# Reading a binding site on a carboxymuconolactone decarboxylase-like protein

A phenylalanine in a loop is the landmark of this site: a large, greasy ring that a binder can cover. It belongs to a bacterial carboxymuconolactone decarboxylase-like domain-containing protein, the target here. The binder is a helical miniprotein of 67 residues. Structures and binding effects alike were inferred by computation; none was observed in an experiment.

Target sequence: MSALNLSPLDPETAPEAVGAILAGVAKNYGFLPNLYRYFANTPGILKGYLALSELFGQGTLTATERNVVLLSVSRENGCHYCVAVHSTVADMQKDDPAVTDAIRNGTPIEDPRLEALRQLAVALTRDHGRADVEVEAFLAAGYEPAQVLEVVLGIALKTLSNTTNYLVETPLDTVFAKRAWPRQ

Starting binder sequence: NKIKEALEALIKDTDPQMALMRYYFIVDELEDSDDPEDKKLFEDFAEKKNDKFKKFGINFRKFLDFQ

Predicted structure:
Amino acid sequence: MSALNLSPLDPETAPEAVGAILAGVAKNYGFLPNLYRYFANTPGILKGYLALSELFGQGTLTATERNVVLLSVSRENGCHYCVAVHSTVADMQKDDPAVTDAIRNGTPIEDPRLEALRQLAVALTRDHGRADVEVEAFLAAGYEPAQVLEVVLGIALKTLSNTTNYLVETPLDTVFAKRAWPRQ
Amino acid sequence: NKIKEALEALIKDTDPQMALMRYYFIVDELEDSDDPEDKKLFEDFAEKKNDKFKKFGINFRKFLDFQ
């Protein structure tokens, strides 16, 4: 039983403006992911999450690199829901399963460019930005300085979701179950 | 033929999460297929089932783009 006893909302049970946002998400994806139903209790976090997701997606990182960031941050924060979600997304977009599995297990990625990205995302998350060694390695791997801030944007996005999922114990949607990340 | 069966199941399925998974299965199988009839089957099905089938593709793409 979570310490925070919030009920998930649906498009028809939420206040009208928030319900419309939830209905829009459901229409776009074909289903409504459970996290959004919990976010709906606070319109600001729901809107903020959607806005940050869009802005993060508009950056210069590739789809694989964005997935590496979001999955690495989620693993570091211990978010079982988001690890499952981003593992599933990696599979659906045809990322190398070895990369996905390395991140899930906290082990090095074979591709040194993606490994530098993973290490940066983990260190910035764990040490609250104090990651000089990892920034140097990231730039040495060929990334641009502005891309460090794209990683920061992804950390902000996952702070909203990883923290909320822990607090409300978000149930895992059926579509993500194959990539569940159980406690060991 | 697994792709034909999956396409037929996709159209009949009323569970949105199962529909997303079936669409992914079809795309994944088609990518690995060496049989040109599989690609043709997919394209023919897409032309005949225009609105519902197009919606699944749009839902799949939007889901990936915003994750």

That phenylalanine is target F31. In the starting model, binder P16, Q17, L20 and F63 all packed against it. Binder L20, Y24, F60, F63 and L64 met target M92 on a neighbouring helix, while binder F66 lay on target Y29. Polar contacts framed this greasy centre: the Q17 side chain hydrogen-bonded to the backbone of target T174 and V175, and binder D28 formed a salt bridge with target K94.

Each design below carried several mutations at once and was compared with the running best, which at first was the starting binder.

## M21F, I58F and L64F

This design placed three phenylalanines at the interface, and its predicted affinity fell. The running best stayed as it was. M21 had packed on target V175, L64 on target V89, M92 and Q93, and I58 had only grazed target N28. The model did not settle on a pose for the new side chains, so no contacts explain the drop; the extra bulk may have been hard to fit.

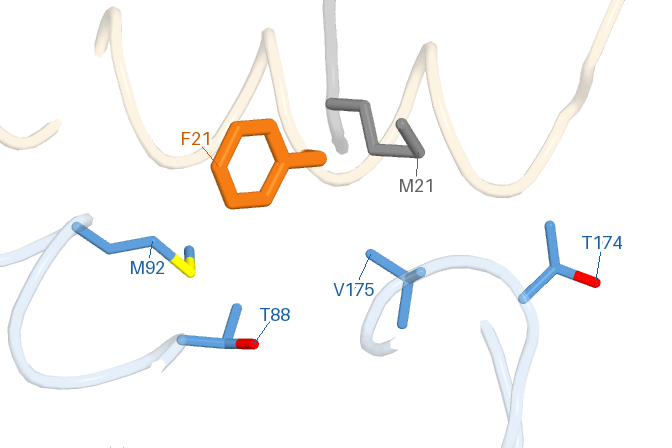
Close-up of M21F near target T88, M92, T174 and V175, with the old side chain in gray, the new one in orange and target residues in blue. In every panel, a dashed line is a polar contact in that particular model; only those that persist from model to model count as bonds in the text.

## Q17E, M21V and F25D

Predicted binding was improved by this trio, which became the running best. E17 kept the side-chain hydrogen bonds to the backbone of target T174 and V175, although its negative charge now lay near target D173. The smaller V21 still packed on V175. Residue 25 had no steady target contact before or after. Elsewhere, binder F66 gained contacts with target P33, Y36 and V85, a greasy setting that probably suits its ring. Which mutation mattered most cannot be told.

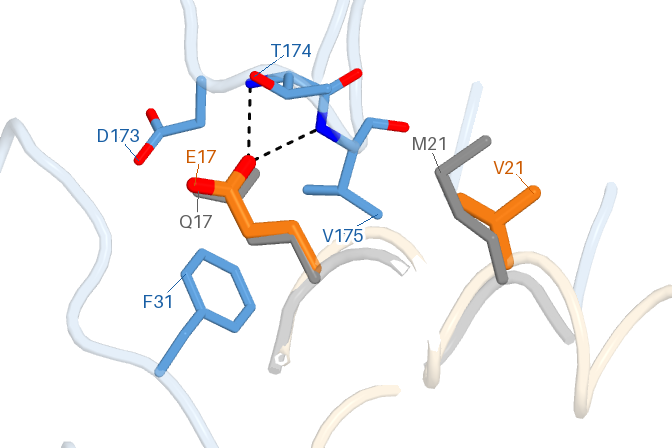
Close-up of Q17E and M21V beside target F31, D173, T174 and V175.

## Y24H, E31M and F66R

This design scored far below the running best in predicted affinity and was not carried forward. Three established contacts were at stake: the Y24 side chain's hydrogen bond to the backbone of target D91, the E31 salt bridge with target K94, and the packing of F66 among target Y29, P33, Y36, V85 and F176. No reliable pose emerged, so their fate is unclear. Arginine's charge would be expected to sit poorly in F66's greasy surroundings.

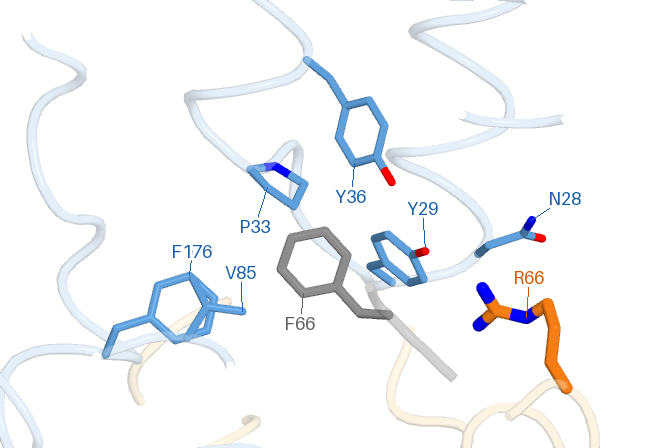
Close-up of F66R, with the variant laid onto the earlier design's pose, near target N28, Y29, P33, Y36, V85 and F176.

## N59L, F63E and F66L

Together these mutations were predicted to reduce affinity greatly, so the running best was kept. The N59 side chain had hydrogen-bonded to the backbone of target K27 and N28, which leucine cannot do. F63 had packed on target Y29, F31, V89, M92 and F176, where glutamate would bring a charge among mostly greasy partners. F66L kept a greasy side chain but gave up the aromatic ring. With the variant's pose unresolved, the loss cannot be divided among the three.

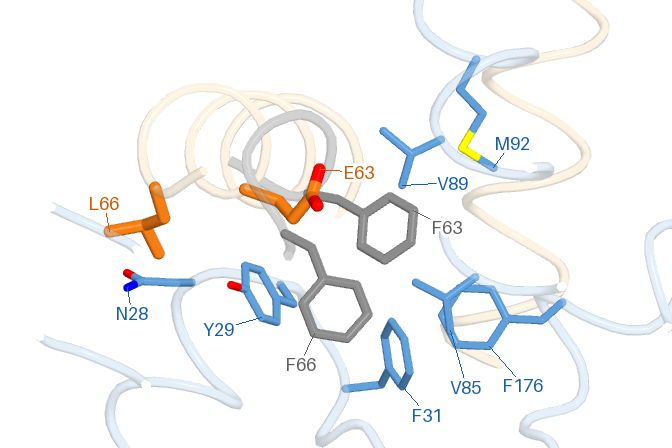
Close-up of F66L and F63E, with the variant laid onto the earlier design's pose, near target N28, Y29, F31, V85, V89, M92 and F176.

## I11L, Y24H and F56L

Predicted affinity rose sharply, and this design became the running best. H24 packed on target T88, D91, M92 and K178 and hydrogen-bonded to D91, where Y24 had touched only D91 and M92. Histidine may suit this mixed spot because its ring can both pack and hydrogen-bond. I11 and L11 had no steady target contact, and L56 merely grazed target G30. There were costs: E17 lost its contacts with target T174. Y24H looks the likeliest contributor, but no variant isolates it.

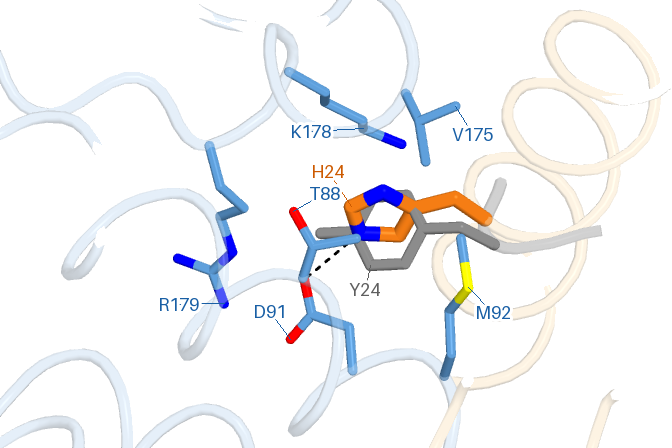
Close-up of Y24H, with the old binder laid onto the new pose, near target T88, D91, M92, V175, K178 and R179.

## E17V, V27R and Q67N

This design was predicted to bind far more weakly, and the running best held. V17 still packed on target F31 and V175 and removed the like charge near target D173, yet the total fell. R27 packed on target K94, putting two positive charges together, a plausible penalty. At the binder's end, N67 kept backbone hydrogen bonds to target Y49 and K158 but lost the one to H86; its side chain gained a hydrogen bond to S53.

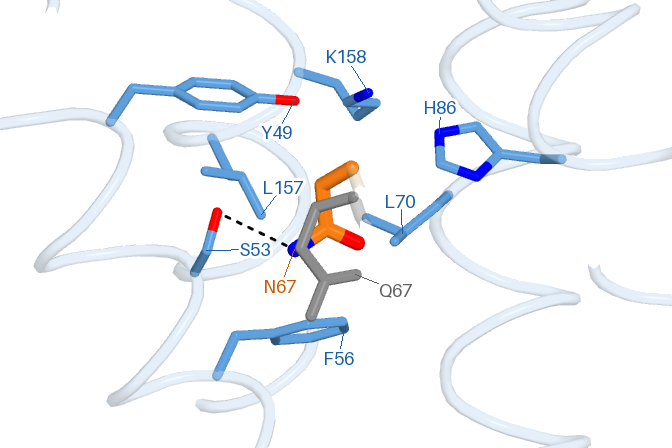
Close-up of Q67N near target Y49, S53, F56, L70, H86, L157 and K158.

## V27I, E31M and F66R

Predicted affinity fell steeply, so nothing was carried forward. R66 lost target P33, Y36, V85 and F176, keeping Y29 and adding contacts with target E54 and S53. A charged side chain probably could not replace the phenylalanine in that greasy pocket. M31 lost E31's packing on target P97, while I27 changed little. The whole pose shifted as well: E17 regained its hydrogen bonds to the target backbone at T174 and V175, but H24 lost T88.

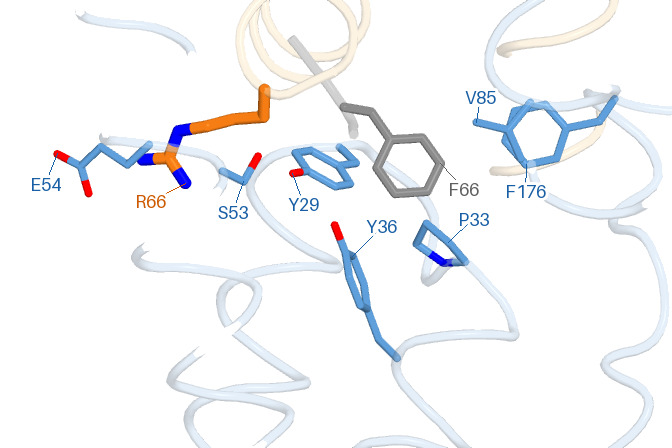
Close-up of F66R near target Y29, P33, Y36, S53, E54, V85 and F176.

## D25K, F60H and L64I

Much weaker binding was predicted for this design, and the running best remained. In that running best, D25 formed a salt bridge with target K178, F60 packed on target M92, and L64 packed on M92 and Q93. The variant gave no dependable pose, so the new contacts are unknown. Lysine at position 25 would replace attraction to K178 with repulsion, one likely reason for the fall.

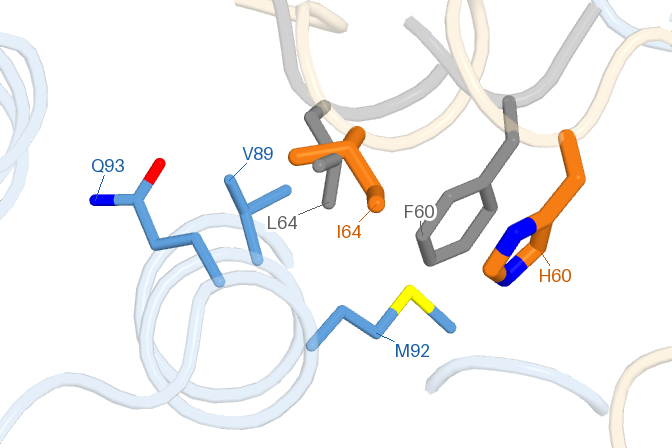
Close-up of L64I and F60H near target V89, M92 and Q93.

## E31D, F60E and K62V

This design, too, scored far below the running best in predicted binding and was set aside. D31 still packed on target P97, and V62 still packed on target N28 and Y29. The clearest change was at position 60, where glutamate lost F60's contact with target M92; a charged group is a poor match for that greasy side chain. Binder Y23 also lost M92.

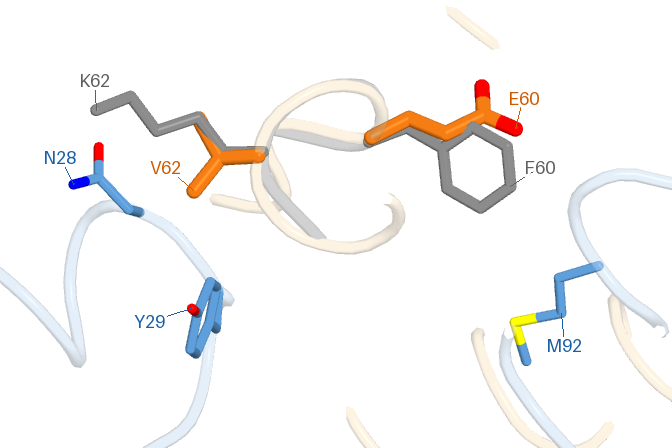
Close-up of K62V and F60E near target N28, Y29 and M92.

## E17Q, L20W and D25E

These mutations are expected to reduce affinity strongly, and the running best was unchanged. On paper, much was gained: Q17 hydrogen-bonded to the backbone of target T174 and V175, and W20 added packing on target Y29 and a hydrogen bond to its backbone. But E25 lost the salt bridge with target K178, and P16, Y23 and H24 each lost a contact. The bulky tryptophan may have disturbed its neighbours. More contacts did not mean a better prediction.

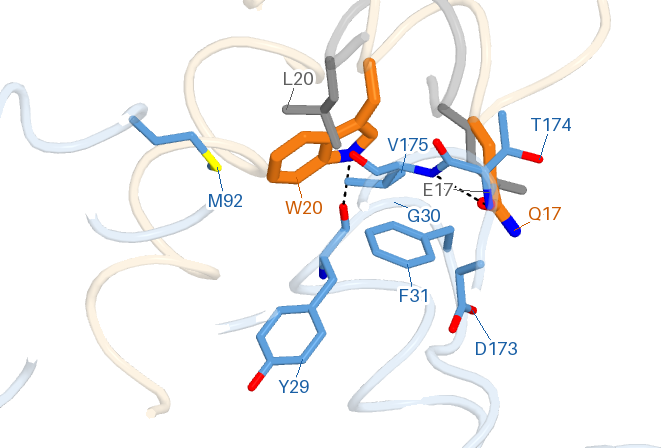
Close-up of L20W and E17Q near target Y29, G30, F31, M92, D173, T174 and V175.

## E17M, V21S and D28S

Predicted affinity fell here, though less drastically than in the previous design, and the running best stayed in place. M17 kept target F31 and V175. S21 lost V21's packing on target T174, as expected for a smaller, polar side chain. S28 gave up a salt bridge with target K178, but also a like charge near target D91. Binder F63 lost V175 too.

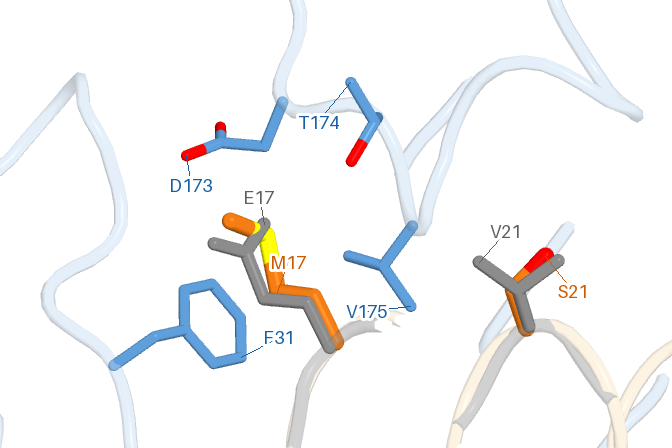
Close-up of E17M and V21S near target F31, D173, T174 and V175.

## L20I, E31K and F66Q

A large drop in predicted affinity left the running best untouched. Q66 kept target Y29 but lost P33, Y36, V85 and F176, perhaps because a polar side chain gains little in a greasy pocket. I20 lost target M92 while keeping F31 and V175, and K31 brought a positive charge close to target K94. The pose moved, so these effects cannot be separated.

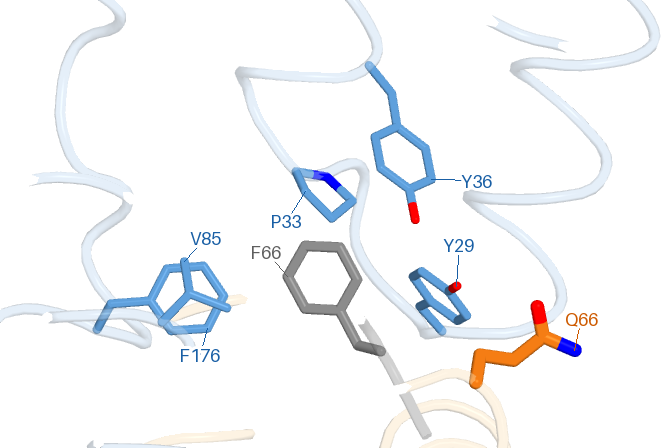
Close-up of F66Q near target Y29, P33, Y36, V85 and F176.

## I58V, N59F and F63K

Computed binding was much reduced, and the running best was retained. F63 had packed on target F31, M92, V175 and F176, and N59 on target N28, with a hydrogen bond between the two backbones. I58 made only marginal contacts. The variant's pose was too uncertain to read, but lysine's charge would fit badly where F63 had been.

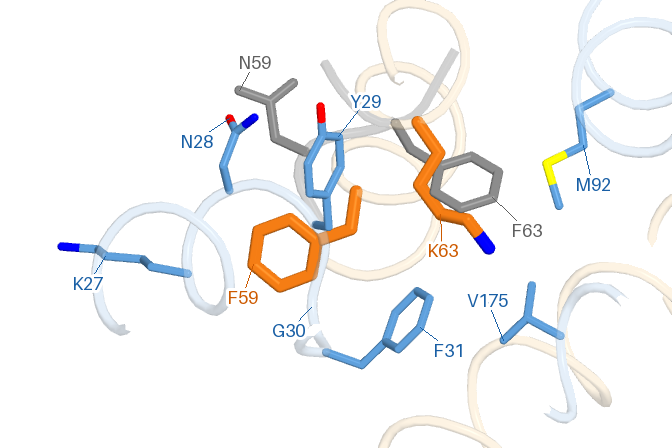
Close-up of F63K and N59F near target K27, N28, Y29, G30, F31, M92 and V175.

## E31M, I58F and F66M

This design is predicted to bind far less well, so the running best went forward again. M66 touched only target Y29 and E54, losing the rest of F66's pocket; a flexible, non-aromatic chain may not fill it as well. F58 gained packing on target N28, while M31 lost P97. The pose shifted, and L20 and V21 lost target V175 and T174 respectively.

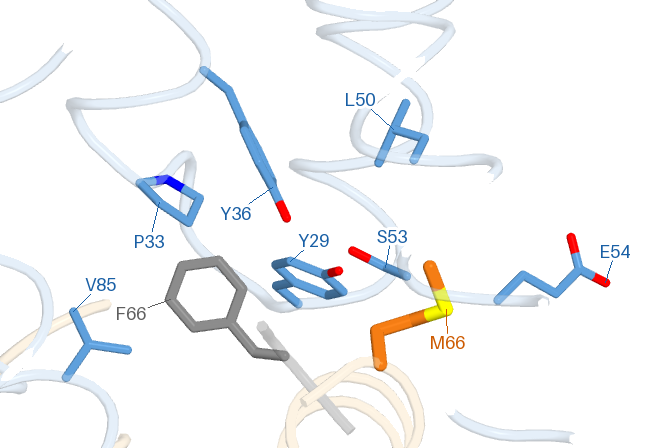
Close-up of F66M near target Y29, P33, Y36, L50, S53, E54 and V85.

## M18K, V27Y and F66M

Predicted affinity fell once more, by a plain rather than a large margin, and the running best stood. M66 this time kept target Y29, P33, V85 and F176, losing only Y36. Y27 packed on target D91 and K94, and its side chain hydrogen-bonded to the backbone of D95. K18 lost a faint contact with target T174, and binder F42 lost K94. These contacts do not clearly explain the fall.

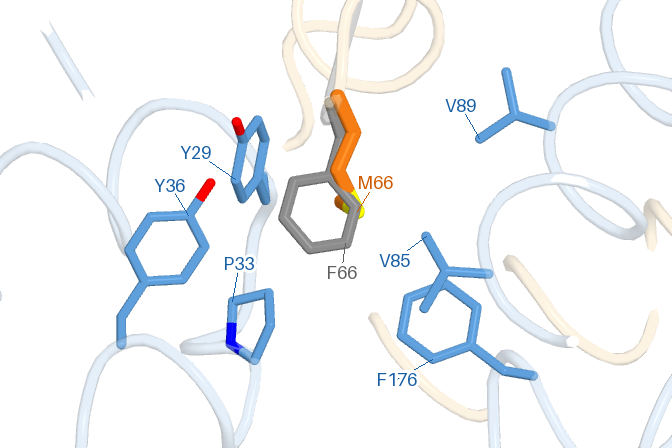
Close-up of F66M near target Y29, P33, Y36, V85, V89 and F176.

## The final design

The best-scoring design overall was the one that introduced I11L, Y24H and F56L on top of Q17E, M21V and F25D. Its predicted affinity was far above that of the starting binder, and its modelled interface was confident.

Final binder sequence: NKIKEALEALLKDTDPEMALVRYHDIVDELEDSDDPEDKKLFEDFAEKKNDKFKKLGINFRKFLDFQ

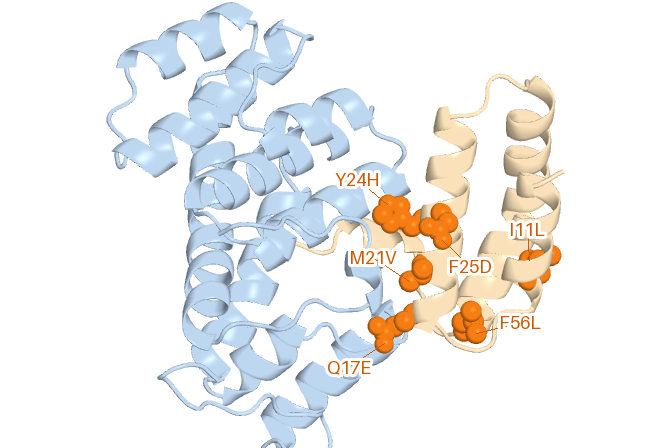
The whole final complex, with the target in pale blue, the binder in pale orange and the side chains that differ from the start as orange spheres.

## What this target wants from a binder

The predictions favor a greasy core framed by well-placed polar groups. Binder F66 is its firmest anchor: arginine, leucine, glutamine and methionine there all came in designs that scored lower, though always with other mutations. A phenylalanine is favored among target Y29, P33, Y36, V85 and F176. Phenylalanine also looks best at 63, against F31 and M92, and at 60, against M92; charged replacements at both appeared only in weaker predictions. Leucine is favored at 20 and 64, where both larger and similarly sized greasy substitutes accompanied losses.

Around that core, histidine at 24 suits the mixed surface of D91, M92 and K178, although it also appeared in one poorly scoring design. Aspartate at 25 can pair with K178; neither lysine nor the longer glutamate did well there. Asparagine at 59 is worth keeping beside N28. Position 17 is less clear: glutamate sits near D173, yet valine, glutamine and methionine all came with lower predictions.

What to avoid, then, is charge in the greasy pockets, extra positive charge near K94 or K178, and bulk added only to collect contacts. Because mutations always came in groups, these are preferences to test one at a time, not settled rules.